Nanobody variants against elongation factor P

The target was elongation factor P: MATTSDISKGAFLRYNGELVMVTDYTHITPGKGNAIYTVKSRNVKTGKQSEIRFRSGEKIELVRVETRELQYLYQEGDSLVCMHPETFEQLPVPMVLFGESLKFLKENTIVLVKFDDNDVPVYAEPPTHVELEVTYTEPGLKGDTSTRALKPATVETGATVQVPLFVEAGERIKVNAETGEYVERVK

The starting nanobody, numbered sequentially along its chain: EVQLVESGGGLVKPGGSLRLSCAASGFTVSSNTMFWFRQAPGKEREFVSAIKASGEIKYADSVKGRFTISRDNAKNSLYLQMNSLRAEDTAVYYCVTERKDDSLPYLYWGQGTLVTVSS

Co-folded model of the target and the binder:
Amino acid sequence: MATTSDISKGAFLRYNGELVMVTDYTHITPGKGNAIYTVKSRNVKTGKQSEIRFRSGEKIELVRVETRELQYLYQEGDSLVCMHPETFEQLPVPMVLFGESLKFLKENTIVLVKFDDNDVPVYAEPPTHVELEVTYTEPGLKGDTSTRALKPATVETGATVQVPLFVEAGERIKVNAETGEYVERVK
Amino acid sequence: EVQLVESGGGLVKPGGSLRLSCAASGFTVSSNTMFWFRQAPGKEREFVSAIKASGEIKYADSVKGRFTISRDNAKNSLYLQMNSLRAEDTAVYYCVTERKDDSLPYLYWGQGTLVTVSS
């Protein structure tokens, strides 16, 4: 039986019949009364954010998830069709499960998909680092090796990434798909 | 440079047969997972068959018993023998390989060869 002491960032809870992912939480012990957990959550199906308050020690329903690596093949409607790399079975993964990270995702790469115990996908993300070609940016300054000054660049997926001034269109860059930040040029 | 060149497509009557070939260069066919995928007009790409480096073979349910995947390591080539063809098999067929690039697996696609099954 899970309780509030089992809450952690990234955990999945069933609350009022809805599956939510814990994005943050705080634990407050007031001078009078029981301690309170304030949980920030994201609804798995809708992406809607909300706050849930629990009394310390309150029973909660944690949902166990399993992570699988799948290959992203192509988009079909509002889903990305992904393939299991060993069995080659295909399944749709709703695009909403990727959230903000979707904009860094290329076809034909691995994605990480979390499944509940009924084999239903509940969360998805690209690899932490992705390699993307810069399709547009203003010309760089010759000889400038500083990374402190940044300019916007458009990458092959259509996303905008802030890059050092020395980066040129046509170059490949490594991007952290979790933060959206430039990491380095790819040789 | 990875290159995959499909050939052997064409027009065939229902119930007929075709043999597709894929000549590969820039990598060794026997050391990589090789696939056939297809895309029917107005439809999304779909898995047809695969052969792993180990020799393990998989087929989509829609083609089991009618299609046979094989490879020839001496010619560095992949084949698809298609028998008992149906109108529903009309598609562009792609030869595909899975390779790792900077520790990430990627799929590399050929240009495809058209198969038309029509009376």

All structures and binding effects described here were inferred by computation, and none was measured.

1. Computationally, the binder carrying Pro105→Tyr bound less favorably than the starting design. In CDR3, the proline had rested against the target's Ile110. The tyrosine candidate could not be placed reliably, so its contacts were unknown. A large aromatic ring may have fitted poorly here, or the loop may have needed proline's restricted backbone. Pro105 stayed.

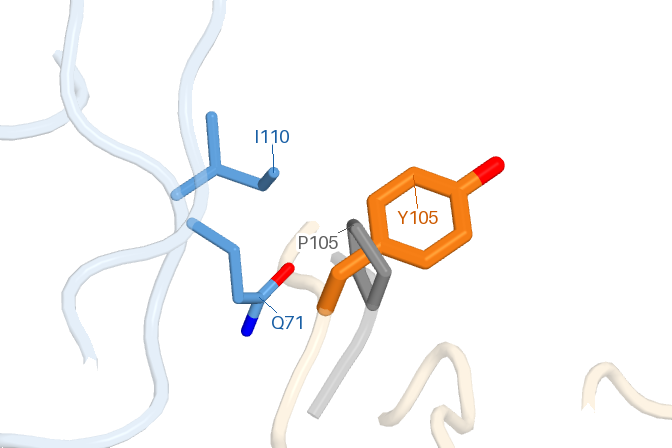
Pro105→Tyr, with the old side chain in gray, the new one in orange, and target Gln71 and Ile110 in blue. Here and below, any dashes link polar atoms that lie close in one sampled model; the discussion ignores those that don't recur across predictions.

2. With Lys52→Asn in place, the binder was predicted to underperform the starting design. This CDR2 lysine had lain against the target's Glu86 and Phe88, forming a salt bridge with Glu86 and a hydrogen bond to its backbone. No dependable pose emerged for the candidate, but a short, neutral asparagine could not have replaced the salt bridge. The change was dropped.

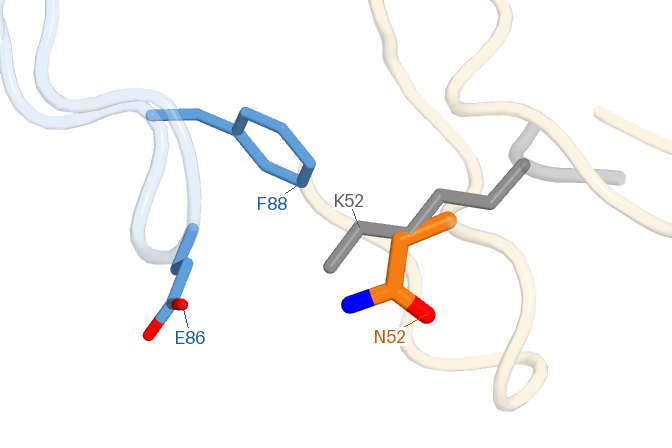
Lys52→Asn beside target Glu86 and Phe88.

3. For Glu98→Leu, predicted binding to the target was higher than for the starting design. The CDR3 glutamate had hydrogen-bonded to the target's Gln71, which leucine only grazed. Elsewhere, binder Tyr106 gained a hydrogen bond to the backbone of target Glu107, while binder Trp109 lost its packing against target Asn108. Shielding a charge from water is costly, so removing the carboxylate may have been worth more than its hydrogen bond. This candidate became the best design so far.

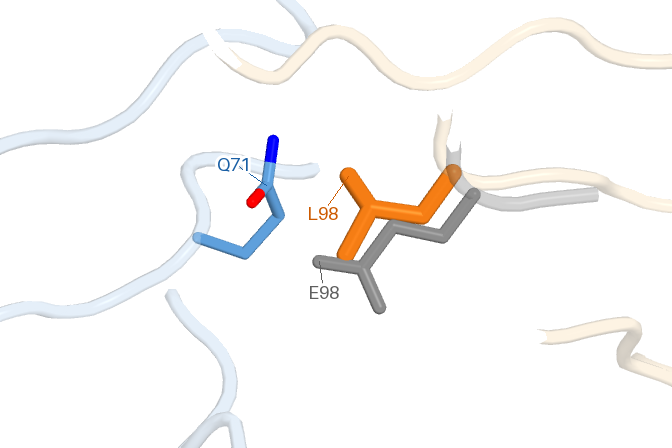
Glu98→Leu beside target Gln71.

4. The Lys58→Leu variant showed greatly reduced computed binding relative to the best design so far. In that design, this CDR2 lysine touched the target's Phe88 and hydrogen-bonded to the backbone of its Glu86. The candidate's pose was too uncertain to interpret. Leucine has no side-chain donor, which suggested that lysine's reach and polar tip mattered. Lys58 was retained.

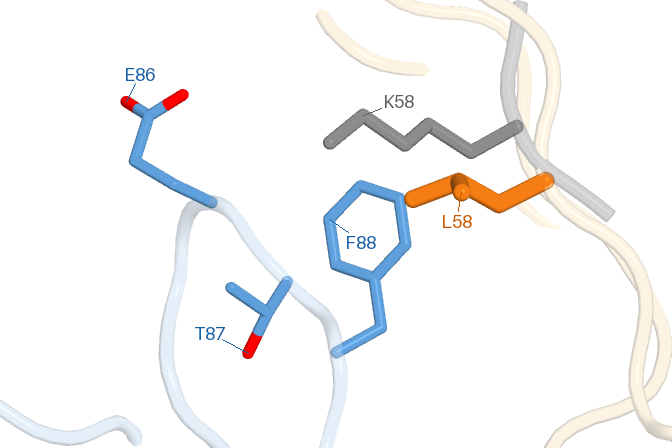
Lys58→Leu with target Glu86, Thr87 and Phe88.

5. The Leu104→Asn variant was expected to bind more strongly than the best design so far. In CDR3, asparagine preserved leucine's contact with the target's Pro127 and added a hydrogen bond to the backbone of target His129. In the binder's framework, Glu44 gained a hydrogen bond to target Tyr74, and the Phe47 backbone gained one to target Gln90, although binder Asp102 came near the like-charged target Glu131. An amide of about leucine's size probably helped by satisfying a backbone group without giving up packing. Asn104 was carried forward.

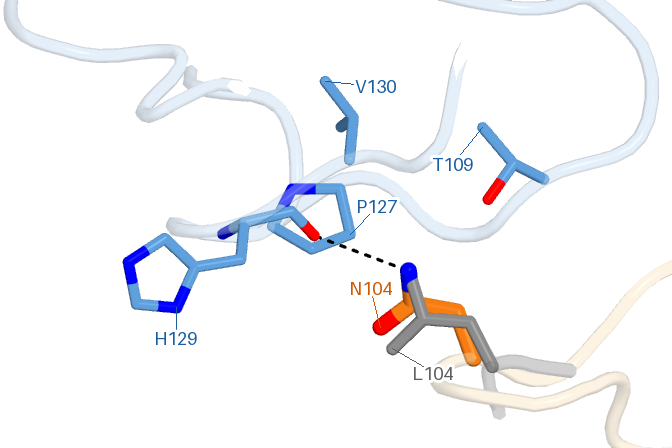
Leu104→Asn with target Thr109, Pro127, His129 and Val130.

6. Leu107→Thr yielded a binder predicted to grip the target far less firmly than the best design so far. This CDR3 leucine had nestled against the target's Gln71 and Asn108, with a backbone-to-backbone hydrogen bond to the latter. Modelling gave no trustworthy arrangement for the candidate. Shorter and branched close to the main chain, threonine may have filled the space poorly or disturbed that pairing. Leu107 remained.

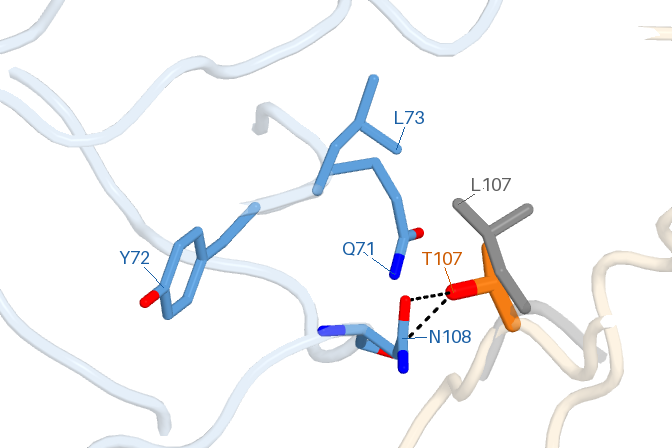
Leu107→Thr with target Gln71, Tyr72, Leu73 and Asn108.

7. Computationally, the binder carrying Tyr106→Ile bound comparably to the best design so far. The CDR3 tyrosine had touched the target's Lys106, Asn108 and Thr109. Isoleucine still reached Asn108 and Thr109, and binder Asp102 picked up a salt bridge with target Arg172. Either the ring contributed little or the new charge pair offset its loss. The change was not adopted.

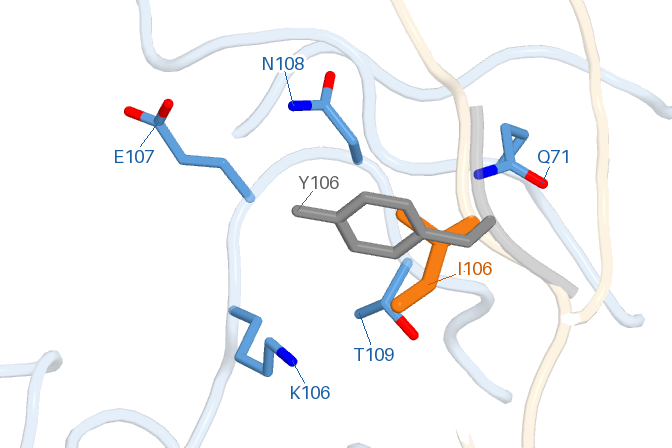
Binder Tyr106→Ile with target Gln71, Lys106, Glu107, Asn108 and Thr109.

8. With Phe35→Leu in place, the binder was predicted to outperform the best design so far by a wide margin. The CDR1 phenylalanine had contacted the target's Met83 and Phe88, whereas leucine touched only Phe88. However, binder Thr33 now met Phe88 too, and binder Lys52 settled against target Glu86 and hydrogen-bonded to its backbone. Binder Glu44 lost its hydrogen bond to target Tyr74 but also left the like-charged target Glu76. The smaller side chain may have let its neighbors seat better on the target's loop. Leu35 was kept.

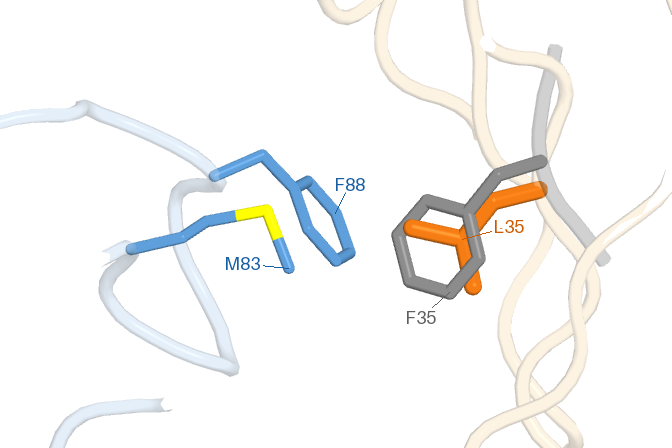
Phe35→Leu beside target Met83 and Phe88.

9. For Leu98→Gly, modelled binding was far lower than for the best design so far, in which this CDR3 leucine sat against the target's Gln71. The candidate's position on the target could not be established. Glycine removes the side chain and loosens the backbone, so the earlier benefit of leucine probably involved its bulk as well as its lack of charge. Leu98 stayed.

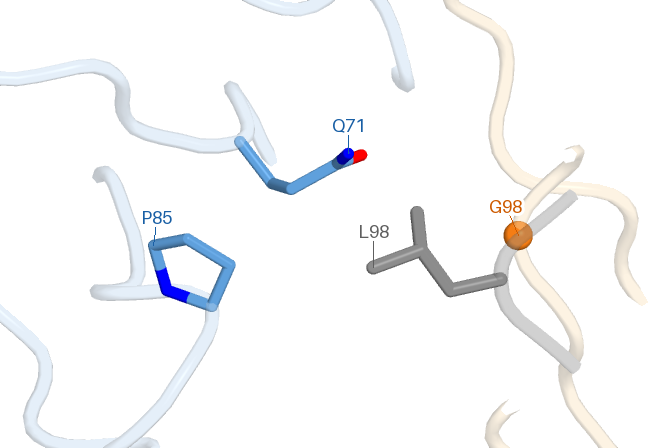
Leu98→Gly with target Gln71 and Pro85.

10. The Asp101→Thr variant showed essentially unchanged predicted binding. The CDR3 aspartate had been close to the target's Glu131, another negative charge, while threonine made no lasting contact with the target. Relieving that apparent repulsion brought no clear benefit, perhaps because water already screened it. The best design so far kept Asp101.

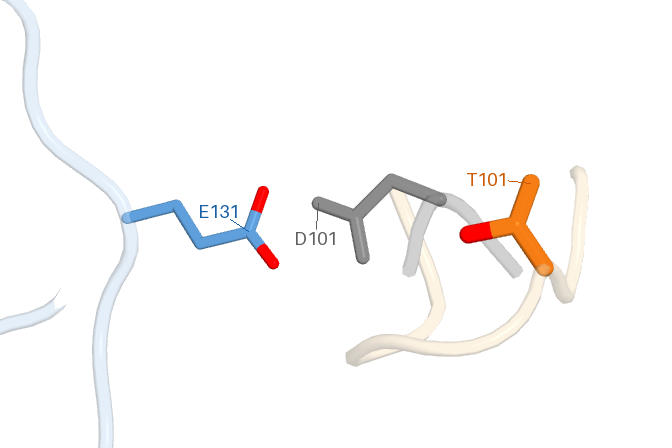
Asp101→Thr with target Glu131.

11. The Arg99→Ile variant was expected to bind on par with the best design so far. Neither side chain at this CDR3 position engaged the target consistently, which fitted its tolerance of very different chemistry. The binder's neighboring Lys100 gained a salt bridge with target Glu86, without evident advantage. The change was set aside.

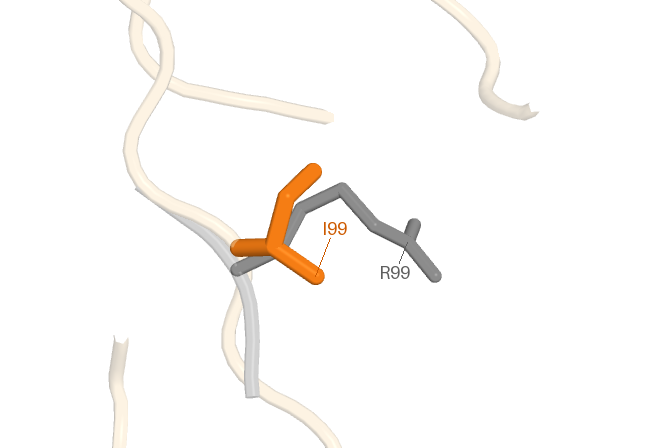
Arg99→Ile, with no target residue near enough to be drawn.

12. Lys52→Asn, now made alongside Leu35, Leu98 and Asn104, yielded a binder predicted to hold the target far less firmly than the best design so far. Lysine's salt bridge and hydrogen bond to target Glu86 disappeared, along with its packing against Glu86 and Phe88, and asparagine found no stable partner. A new contact between binder Leu35 and target Met83 did not compensate. Both tests of this change pointed to a need for lysine's length and positive charge, and Lys52 remained.

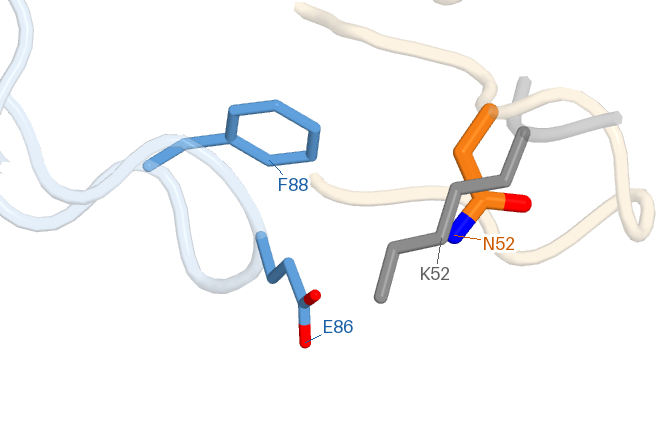
Lys52→Asn with target Glu86 and Phe88.

13. Computationally, the binder carrying Tyr106→Thr bound about as well as the best design so far. Threonine kept the contact with the target's Asn108 but no longer reached its Lys106 or Thr109, while binder Pro105 gained a main-chain hydrogen bond with target Ile110. Together with the isoleucine candidate, this suggested that an aromatic ring was dispensable here. Tyr106 was left in place.

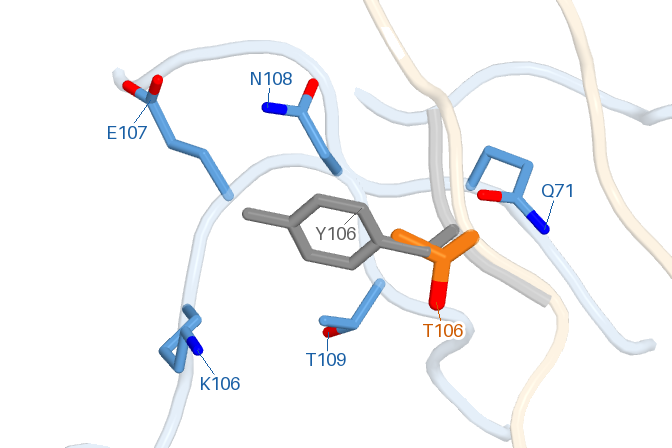
Binder Tyr106→Thr with target Gln71, Lys106, Glu107, Asn108 and Thr109.

14. With Asp102→Lys in place, the binder matched the best design so far in predicted binding. The CDR3 aspartate had sat near the target's acidic Glu131. Lysine formed no salt bridge with that residue and merely brushed target Lys187. As at position 101, the nearby like charges seemed to have cost little. The change was not carried forward.

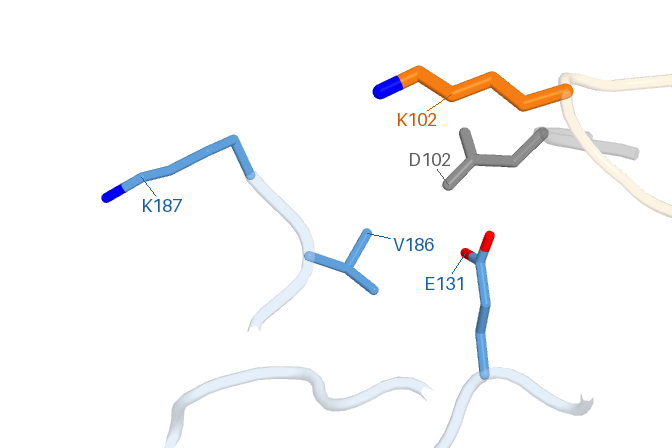
Asp102→Lys with target Glu131, Val186 and Lys187.

15. For Pro105→Met, computed binding was much lower than for the best design so far. Methionine still lay against the target's Ile110, although binder Tyr106 lost its contact with target Asn108. That small difference hardly explained so large a drop. Since tyrosine had also fared worse at position 105, proline's shaping of the loop was a plausible common factor. Pro105 was retained.

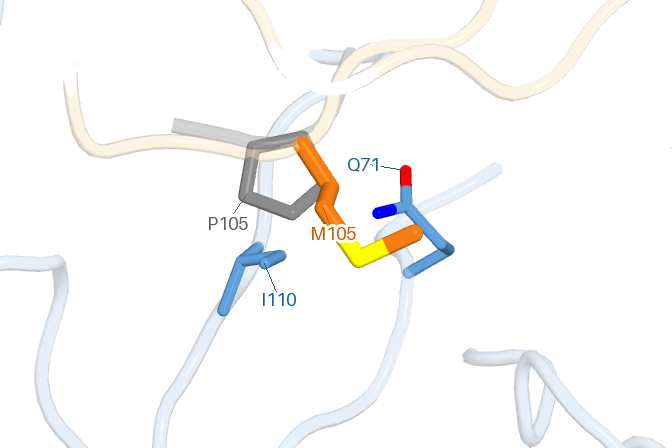
Pro105→Met with target Gln71 and Ile110.

16. The Leu98→Lys variant showed sharply reduced predicted binding compared with the best design so far. Where leucine had packed against the target's Gln71, lysine only skimmed Gln71 and Pro85. Binder Asn104 lost its hold on target Pro127 and His129. Binder Glu44 and Arg45 gained contacts with target Tyr74, but Glu44 also approached the like-charged target Glu76. With glutamate, glycine and lysine all behind leucine, position 98 appeared to suit an uncharged side chain of some bulk. Leu98 stayed.

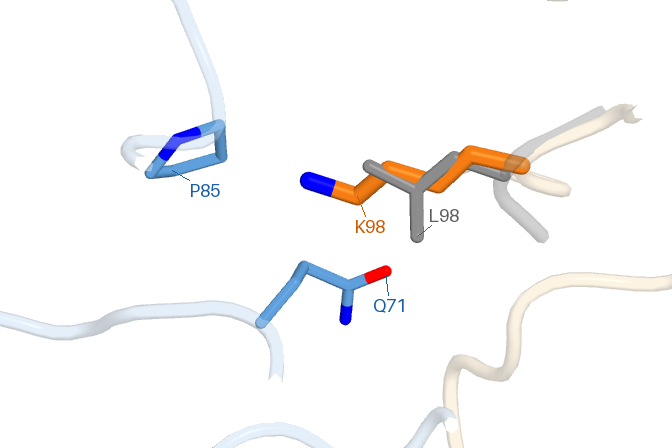
Leu98→Lys with target Gln71 and Pro85.

The best design overall was candidate 8, combining Phe35→Leu, Glu98→Leu and Leu104→Asn. It was predicted to bind far better than the starting design, with moderate confidence in its modelled interface.

Its sequence was: EVQLVESGGGLVKPGGSLRLSCAASGFTVSSNTMLWFRQAPGKEREFVSAIKASGEIKYADSVKGRFTISRDNAKNSLYLQMNSLRAEDTAVYYCVTLRKDDSNPYLYWGQGTLVTVSS

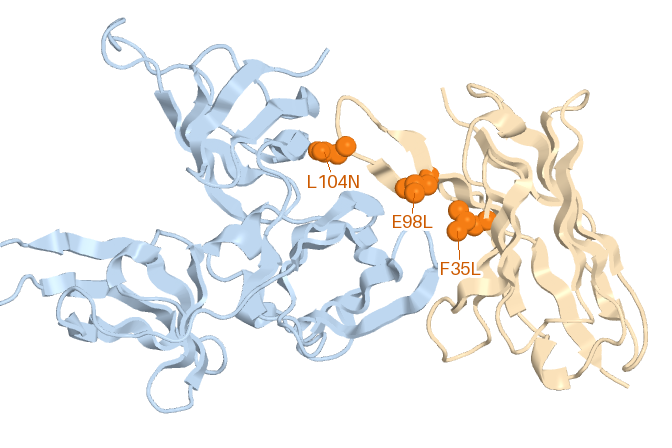
The whole final complex, with the target in pale blue, the binder in pale orange, and the side chains that differ from the start as orange spheres.

Around the target's Phe88, the predictions favored a close-fitting cluster of binder Thr33, Leu35, Phe47, Ala50, Lys52 and Lys58. Leucine was preferred to the larger phenylalanine at 35, and long, positively charged side chains at 52 and 58, with Lys52 pairing with target Glu86. The framework also contributed, although these positions were never varied: binder Phe37 met target Leu73 and Met83, binder Glu44 met target Tyr74, binder Arg45 formed a salt bridge with target Glu107, and binder Trp109 hydrogen-bonded to target Asn108.

In CDR3, the predictions favored leucines at 98 and 107 against target Gln71, with the backbone of 107 paired to target Asn108. They also favored proline at 105 against target Ile110, and an asparagine at 104 able to hydrogen-bond to the backbone of target His129. Binder positions 99, 101, 102 and 106 tolerated the changes tried, and removing either negative charge near target Glu131 offered no clear gain. The choices they disfavored were charge or glycine at 98, replacing the proline at 105, threonine at 107, and shorter, neutral side chains in place of the lysines at 52 and 58.